Client: The target is a bacterial DUF6883 domain-containing protein.

Target sequence: MKLPNAEQLVVGREKIEDYLLNPTHRYGASKAHCFGQFGFRAEHWELLAQSLREHGQLHEVTKVKQSVFGPRYEVDGTLPAPDGRTPRVRTVWQHDRGQQLAPRLVTAYPLEEVEP

Starting antibody Fv: VH: EVQLQESGPSLVKPSQTLSLTCSVTGDSFSDAIWSWIRKFPGNKLEYMGYILSSGGTYYHPSLKSRISITRDTSKNQHYLQLSSVTTEDTATYYCANYSGSYWGEGTLVTVSA VL: DIVLTQSPATLSVTPGDSVSLSCRASQSIEEFIHWYQQKSHESPRLLIKYTSMLASGIPSRFSGSGSGTDFTLSINSVETEDFGMYFCQQYTSLPRTFGGGTKLEIK

Co-folded model of the target and the binder:
Amino acid sequence: MKLPNAEQLVVGREKIEDYLLNPTHRYGASKAHCFGQFGFRAEHWELLAQSLREHGQLHEVTKVKQSVFGPRYEVDGTLPAPDGRTPRVRTVWQHDRGQQLAPRLVTAYPLEEVEP
Amino acid sequence: EVQLQESGPSLVKPSQTLSLTCSVTGDSFSDAIWSWIRKFPGNKLEYMGYILSSGGTYYHPSLKSRISITRDTSKNQHYLQLSSVTTEDTATYYCANYSGSYWGEGTLVTVSA
Amino acid sequence: DIVLTQSPATLSVTPGDSVSLSCRASQSIEEFIHWYQQKSHESPRLLIKYTSMLASGIPSRFSGSGSGTDFTLSINSVETEDFGMYFCQQYTSLPRTFGGGTKLEIK
């Protein structure tokens, strides 16, 4: 099973810059540290955004949960990184019923510990 | 529908700078990542590099001293410059998006005295 | 640089034959491989993403498989429009690299 309308997945700039690559974010700092070690940089947010869209397009859904806003999907799989590594990553997607054609990214994080 | 088209001179003399333009039409690619690829005689393809919407670039290490990729977002155009060309730079040059789902038609550039 | 070796260099078949084209990587690229078709006087056309995922508008007679270092593009019942060049491309690491191509030609 793949994400619905995967060709149109939404990854917001603010999700990347203010959360996933923001080392001062209360809840995202550990994720920013991990993605930064793989070579992702906030000033080049477009590369992480594109990589996460491709991750959601290419890998199968591993979990579906219903929420008050519609289905929420988890997708597990490898993600090519700028430093040449391919960590296993979970992306989490929310499909808001009646508001958009494709799911939007909620969060992402490596599934394994990062070796420096 | 997204369309890409390369333009520029088809003949360049050795030691000069090859300059090409990629024009994008059909949709806004303001956040897109743009690539340049070339195909040599004999069907060898080389990924030359890309440019981000922010202006950040990646260049193939063998070209890094001679290549420049730039963009003008107001014109939806991206540019390739390759300096100090030799006959070994004779190739068909393509622009494409990063995923490879859209390619320009390609333009043959011949480097000859 | 990761080297991709495609074989055979040329494959001569008649329409209706089923064929397989090989791409071997010099080191593991996991599943991060694309396949392109290029006919004479045309630009490359994306056929297969991520080893086995058909690109938009590509007929189901095309399929891809493999992992690690060994990958295959298969065409079930070749049609006359399928003749041309086929290239694999890895996108595991930079620089992205292409194979040398396989020419599919009419017997």

Consultant: All the structures and outcomes here are computational predictions, and none comes from an assay.

Client: Numbering each chain sequentially, what does VH I33F do?

Consultant: It is predicted to weaken binding greatly. In CDR-H1, I33 rests against the target's helical residues E46, L47 and Q50. With phenylalanine, the complex has no reliable placement, which suggests the ring is too bulky for that space.

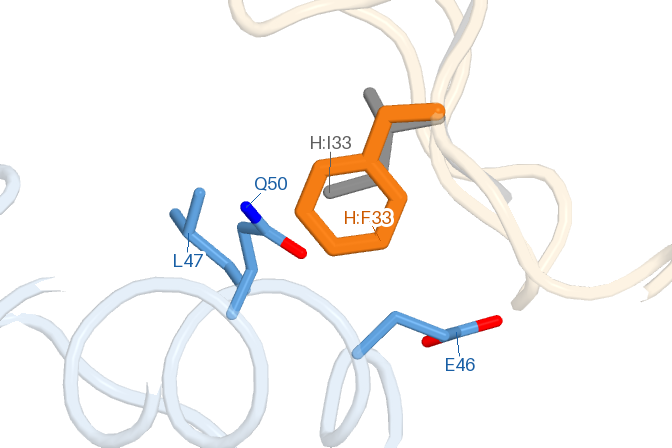
VH I33F overlaid on the parent's pose, with the old side chain in gray, the new in orange, and target E46, L47 and Q50 in blue. The close-ups each come from a single predicted structure, whose polar contacts are dashed; a bond that most other predictions lack is treated as absent in the text.

Client: And VL Y50F, in CDR-L2?

Consultant: This is predicted to be highly beneficial, and the variant becomes the parent. Phenylalanine keeps tyrosine's contact with target L58 and H59 but gives up its hydrogen bond to H59. VL E30 also loses its bond to target T86. Those losses don't explain the gain, though a purely nonpolar ring may sit more comfortably beside L58.

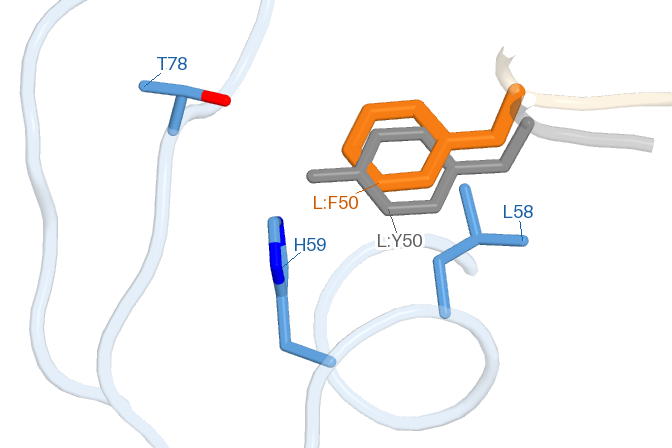
VL Y50F with target L58, H59 and T78.

Client: What about VL F32Y?

Consultant: It is predicted to strengthen binding, so it is carried forward too. This CDR-L1 phenylalanine lies against target T78, L79, P80 and T86. Tyrosine lies against L58, T78 and P80 and hydrogen-bonds to both the side chain and backbone of T78, while VL E30 regains its bond to T86. The hydroxyl probably helps by anchoring the ring to the target's strand.

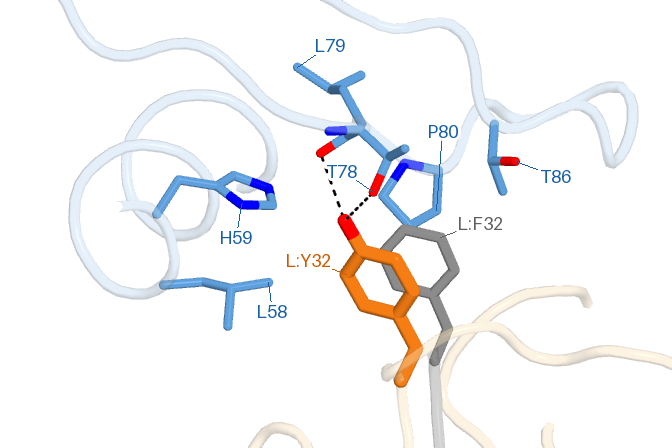
VL F32Y with target L58, H59, T78, L79, P80 and T86.

Client: How does VH Y98F fare?

Consultant: The change is predicted to be deleterious. Either ring at this CDR-H3 position touches target Q50, but in the variant VL Y91 loses its hydrogen bond and packing with target E54. The missing hydroxyl may therefore matter indirectly, by helping to position neighboring residues.

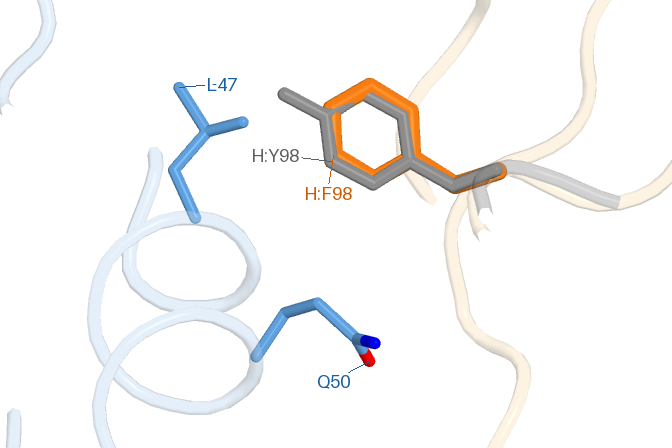
VH Y98F with target L47 and Q50.

Client: What happens with VL Y32R?

Consultant: Predicted binding weakens. Arginine retains the hydrogen bonds to target T78 and the contact with L58 and P80, but no longer packs against T78. VL E31 and M53 both lose target L58, VL E30 switches from target T86 to T78, and VH S54 gains a bond to target H44. I infer that a flexible, charged chain supplies the bonds without the ring's fit.

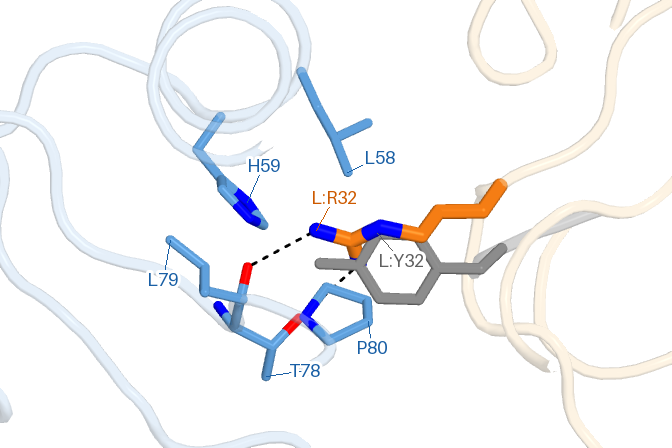
VL Y32R with target L58, H59, T78, L79 and P80.

Client: And VH I33V?

Consultant: It is predicted to be strongly deleterious. Where isoleucine meets target E46, L47 and Q50, valine only grazes E46 and L47, and VH Y98 loses Q50 as well. One carbon less apparently leaves the side chain too short to reach the helix properly.

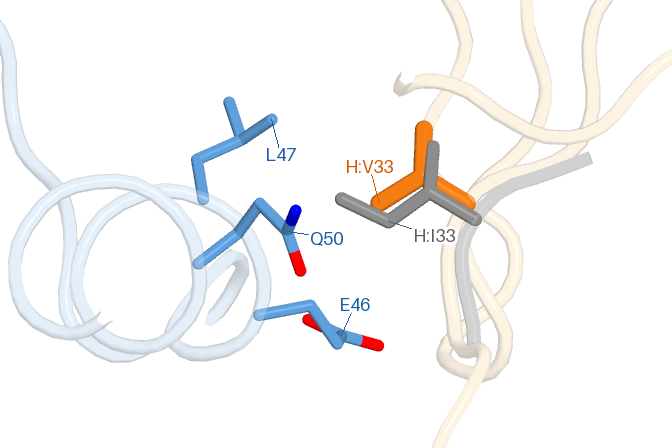
VH I33V with target E46, L47 and Q50.

Client: What does VH I33F do in the current parent, with its VL changes?

Consultant: Again it is predicted to weaken binding severely. Isoleucine's fit against target E46, L47 and Q50 gives way to an uncertain arrangement of the complex. The VL changes don't seem to offset the ring's bulk.

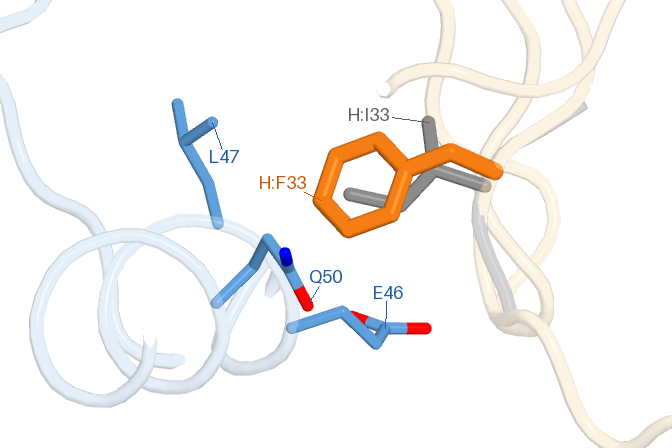
VH I33F with target E46, L47 and Q50.

Client: How about VL E31Y, in CDR-L1?

Consultant: That is predicted to be deleterious. The glutamate touches target L58, presumably through its carbon chain, whereas tyrosine finds no consistent contact with the target. Extra aromatic surface probably offers little unless it can settle against something.

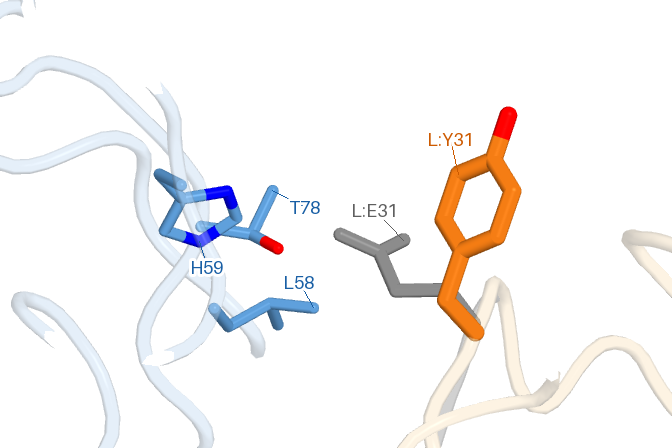
VL E31Y with target L58, H59 and T78.

Client: What is the outcome for VH I33G?

Consultant: Binding is predicted to weaken sharply. Glycine removes the side chain that meets target E46, L47 and Q50, and no dependable binding geometry emerges. With larger and smaller replacements both faring badly, the position seems to demand a close match in size.

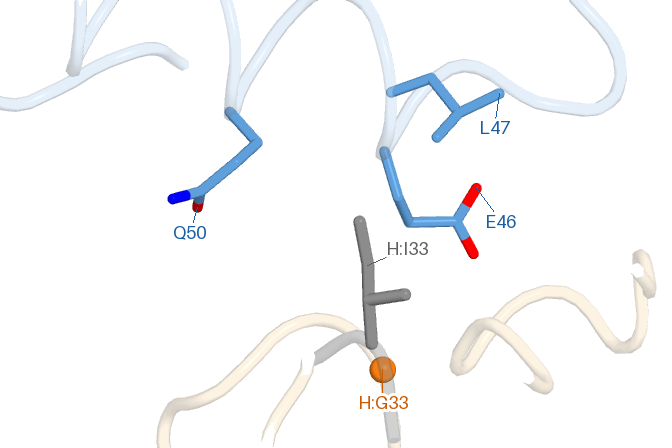
VH I33G overlaid on the parent's pose, with target E46, L47 and Q50.

Client: And VH L52T, in CDR-H2?

Consultant: The change is predicted to be beneficial, and this variant is the new parent. Leucine touches target H44, E46 and L47; threonine concentrates on E46, touching it and hydrogen-bonding to it. VH Y50 gains packing and a hydrogen bond with target H44, although VH I33 and Y98 lose target Q50 and VL Y32 loses its packing against target T78. A small hydroxyl side chain plausibly suits the carboxylate while leaving room for VH Y50.

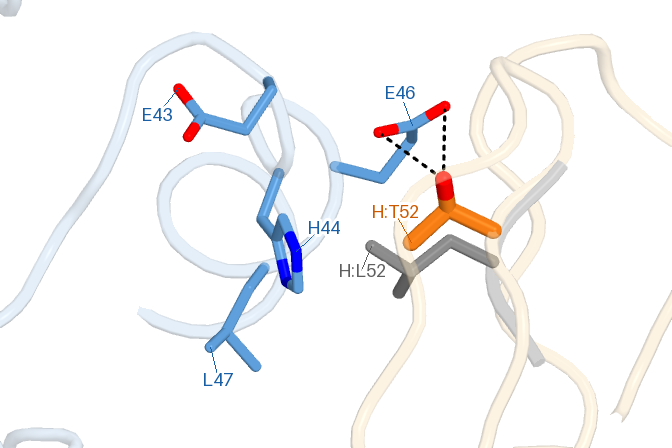
VH L52T with target E43, H44, E46 and L47.

Client: What does VH G56V do in the same loop?

Consultant: It is predicted to weaken binding. Glycine only brushes target E43 and H44. Valine makes real contact with H44, but VH Y50 loses its packing and bond there and meets target L47 instead. VH S54 gains a bond to the backbone of target E43, and VH Y98 regains target Q50. Displacing VH Y50 may cost more than these additions return.

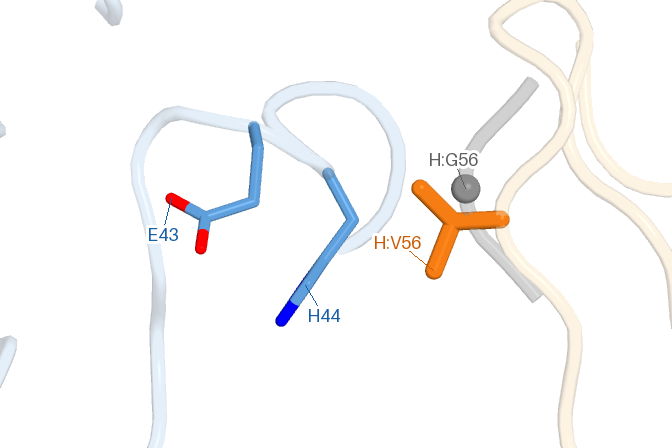
VH G56V with target E43 and H44.

Client: And VH S54D?

Consultant: The predicted effect is strongly deleterious. This CDR-H2 serine hydrogen-bonds to target E46 through both its backbone and side chain, and with aspartate the antibody has no trustworthy placement. Losing a hydroxyl donor and setting a negative charge beside the glutamate is the likely cause.

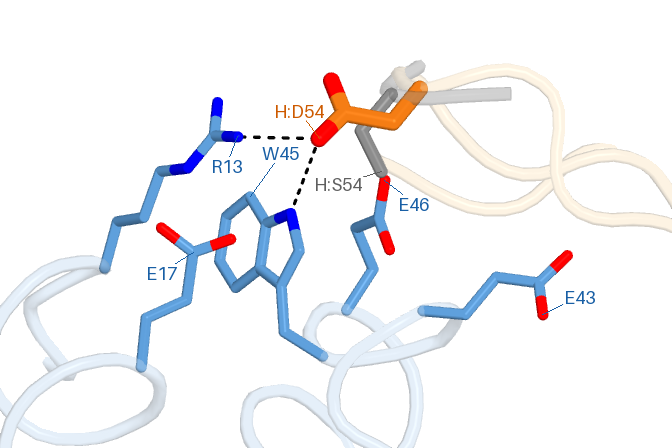
VH S54D with target R13, E17, E43, W45 and E46.

Client: What about VL Y91Q, in CDR-L3?

Consultant: It is predicted to weaken binding. Glutamine preserves tyrosine's hydrogen bond to target E54 but not its packing there. VH Y50 also loses target H44, while VH I33 and Y98 regain target Q50 and VH S54 bonds to the backbone of target E43. The ring appears to contribute something the bond alone cannot.

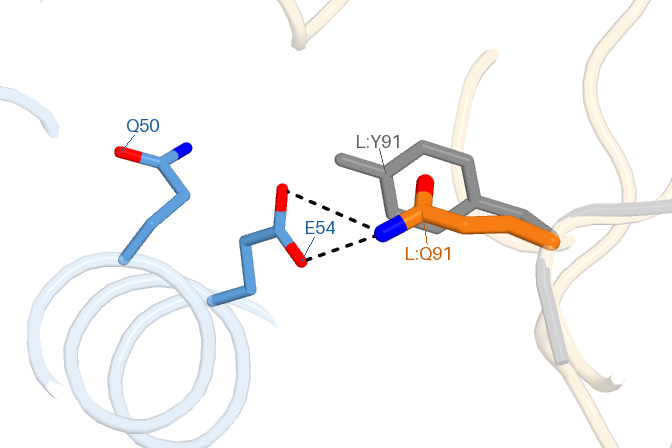
VL Y91Q with target Q50 and E54.

Client: How does VL Y32I come out?

Consultant: A large loss of binding is predicted. In this parent, tyrosine touches target L58 and P80 and hydrogen-bonds to H59 and T78, including the T78 backbone. Isoleucine keeps only P80, and VH Y50 stops packing against target H44. A shorter, nonpolar side chain seems to forfeit both reach and polar anchoring.

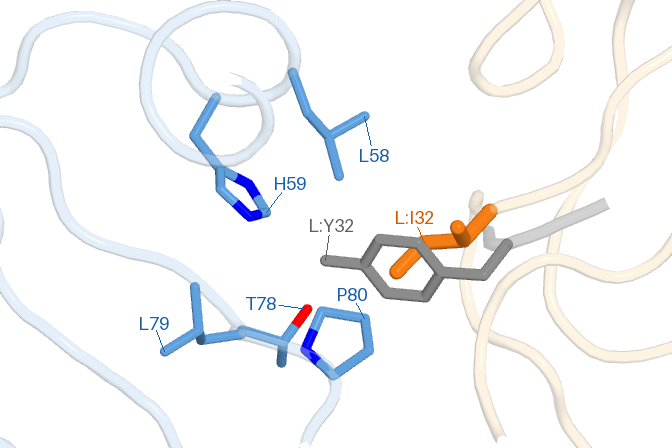
VL Y32I with target L58, H59, T78, L79 and P80.

Client: And VL E30D?

Consultant: It is predicted to be neutral, so the parent stays. This CDR-L1 glutamate touches target T86. Aspartate keeps that contact and adds a hydrogen bond, and VL Y32 picks up packing with target T78 and T86. The additions bring no clear benefit, suggesting either acid serves here.

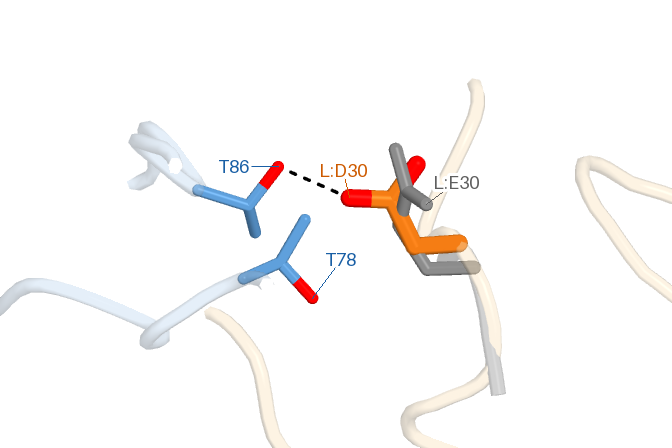
VL E30D with target T78 and T86.

Client: Which design is best overall?

Consultant: The one carrying VH L52T with VL F32Y/Y50F. It is predicted to bind much more strongly than the starting antibody, and its interface is modelled with confidence.

Final sequence: VH: EVQLQESGPSLVKPSQTLSLTCSVTGDSFSDAIWSWIRKFPGNKLEYMGYITSSGGTYYHPSLKSRISITRDTSKNQHYLQLSSVTTEDTATYYCANYSGSYWGEGTLVTVSA VL: DIVLTQSPATLSVTPGDSVSLSCRASQSIEEYIHWYQQKSHESPRLLIKFTSMLASGIPSRFSGSGSGTDFTLSINSVETEDFGMYFCQQYTSLPRTFGGGTKLEIK

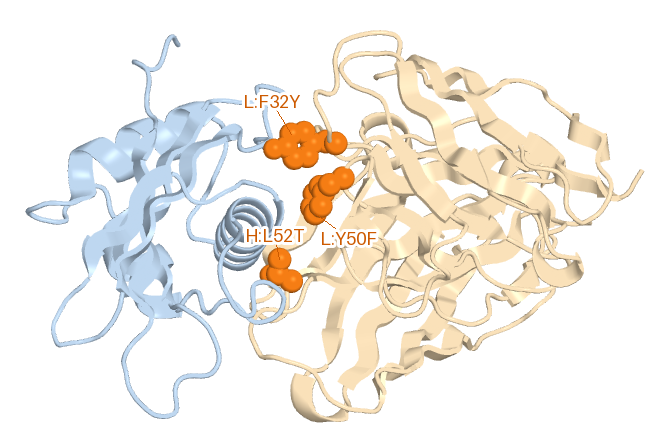
The whole final complex, with the target in pale blue, the binder in pale orange and side chains that differ from the start as orange spheres.

Client: So what does this target want from a binder?

Consultant: Around target E46, the predictions favor small hydrogen-bond donors: VH T52, S54 and the backbone of S53. They favor isoleucine at VH 33 against target E46 and L47, and tyrosine at VH 98 beside L47. Glycine at VH 56 seems to leave VH Y50 free to engage target H44.

In VL, they favor phenylalanine at 50 against target E54 and L58, tyrosine at 91 to both touch and bond with E54, and tyrosine at 32 to span L58 and P80 while bonding to H59 and T78. Either acid fits VL 30. Modelled salt bridges from VH D31 to target R53 and from VL K49 to target E7 add to the interface, though no variant tests them.

The predictions argue against resizing VH I33, putting a negative charge at VH 54, adding bulk at VH 56 or VL 31, and replacing the tyrosines at VH 98, VL 32 and VL 91. They also caution against judging a change by hydrogen bonds alone, since the fit of the side chain and its effect on its neighbors appear to matter as much.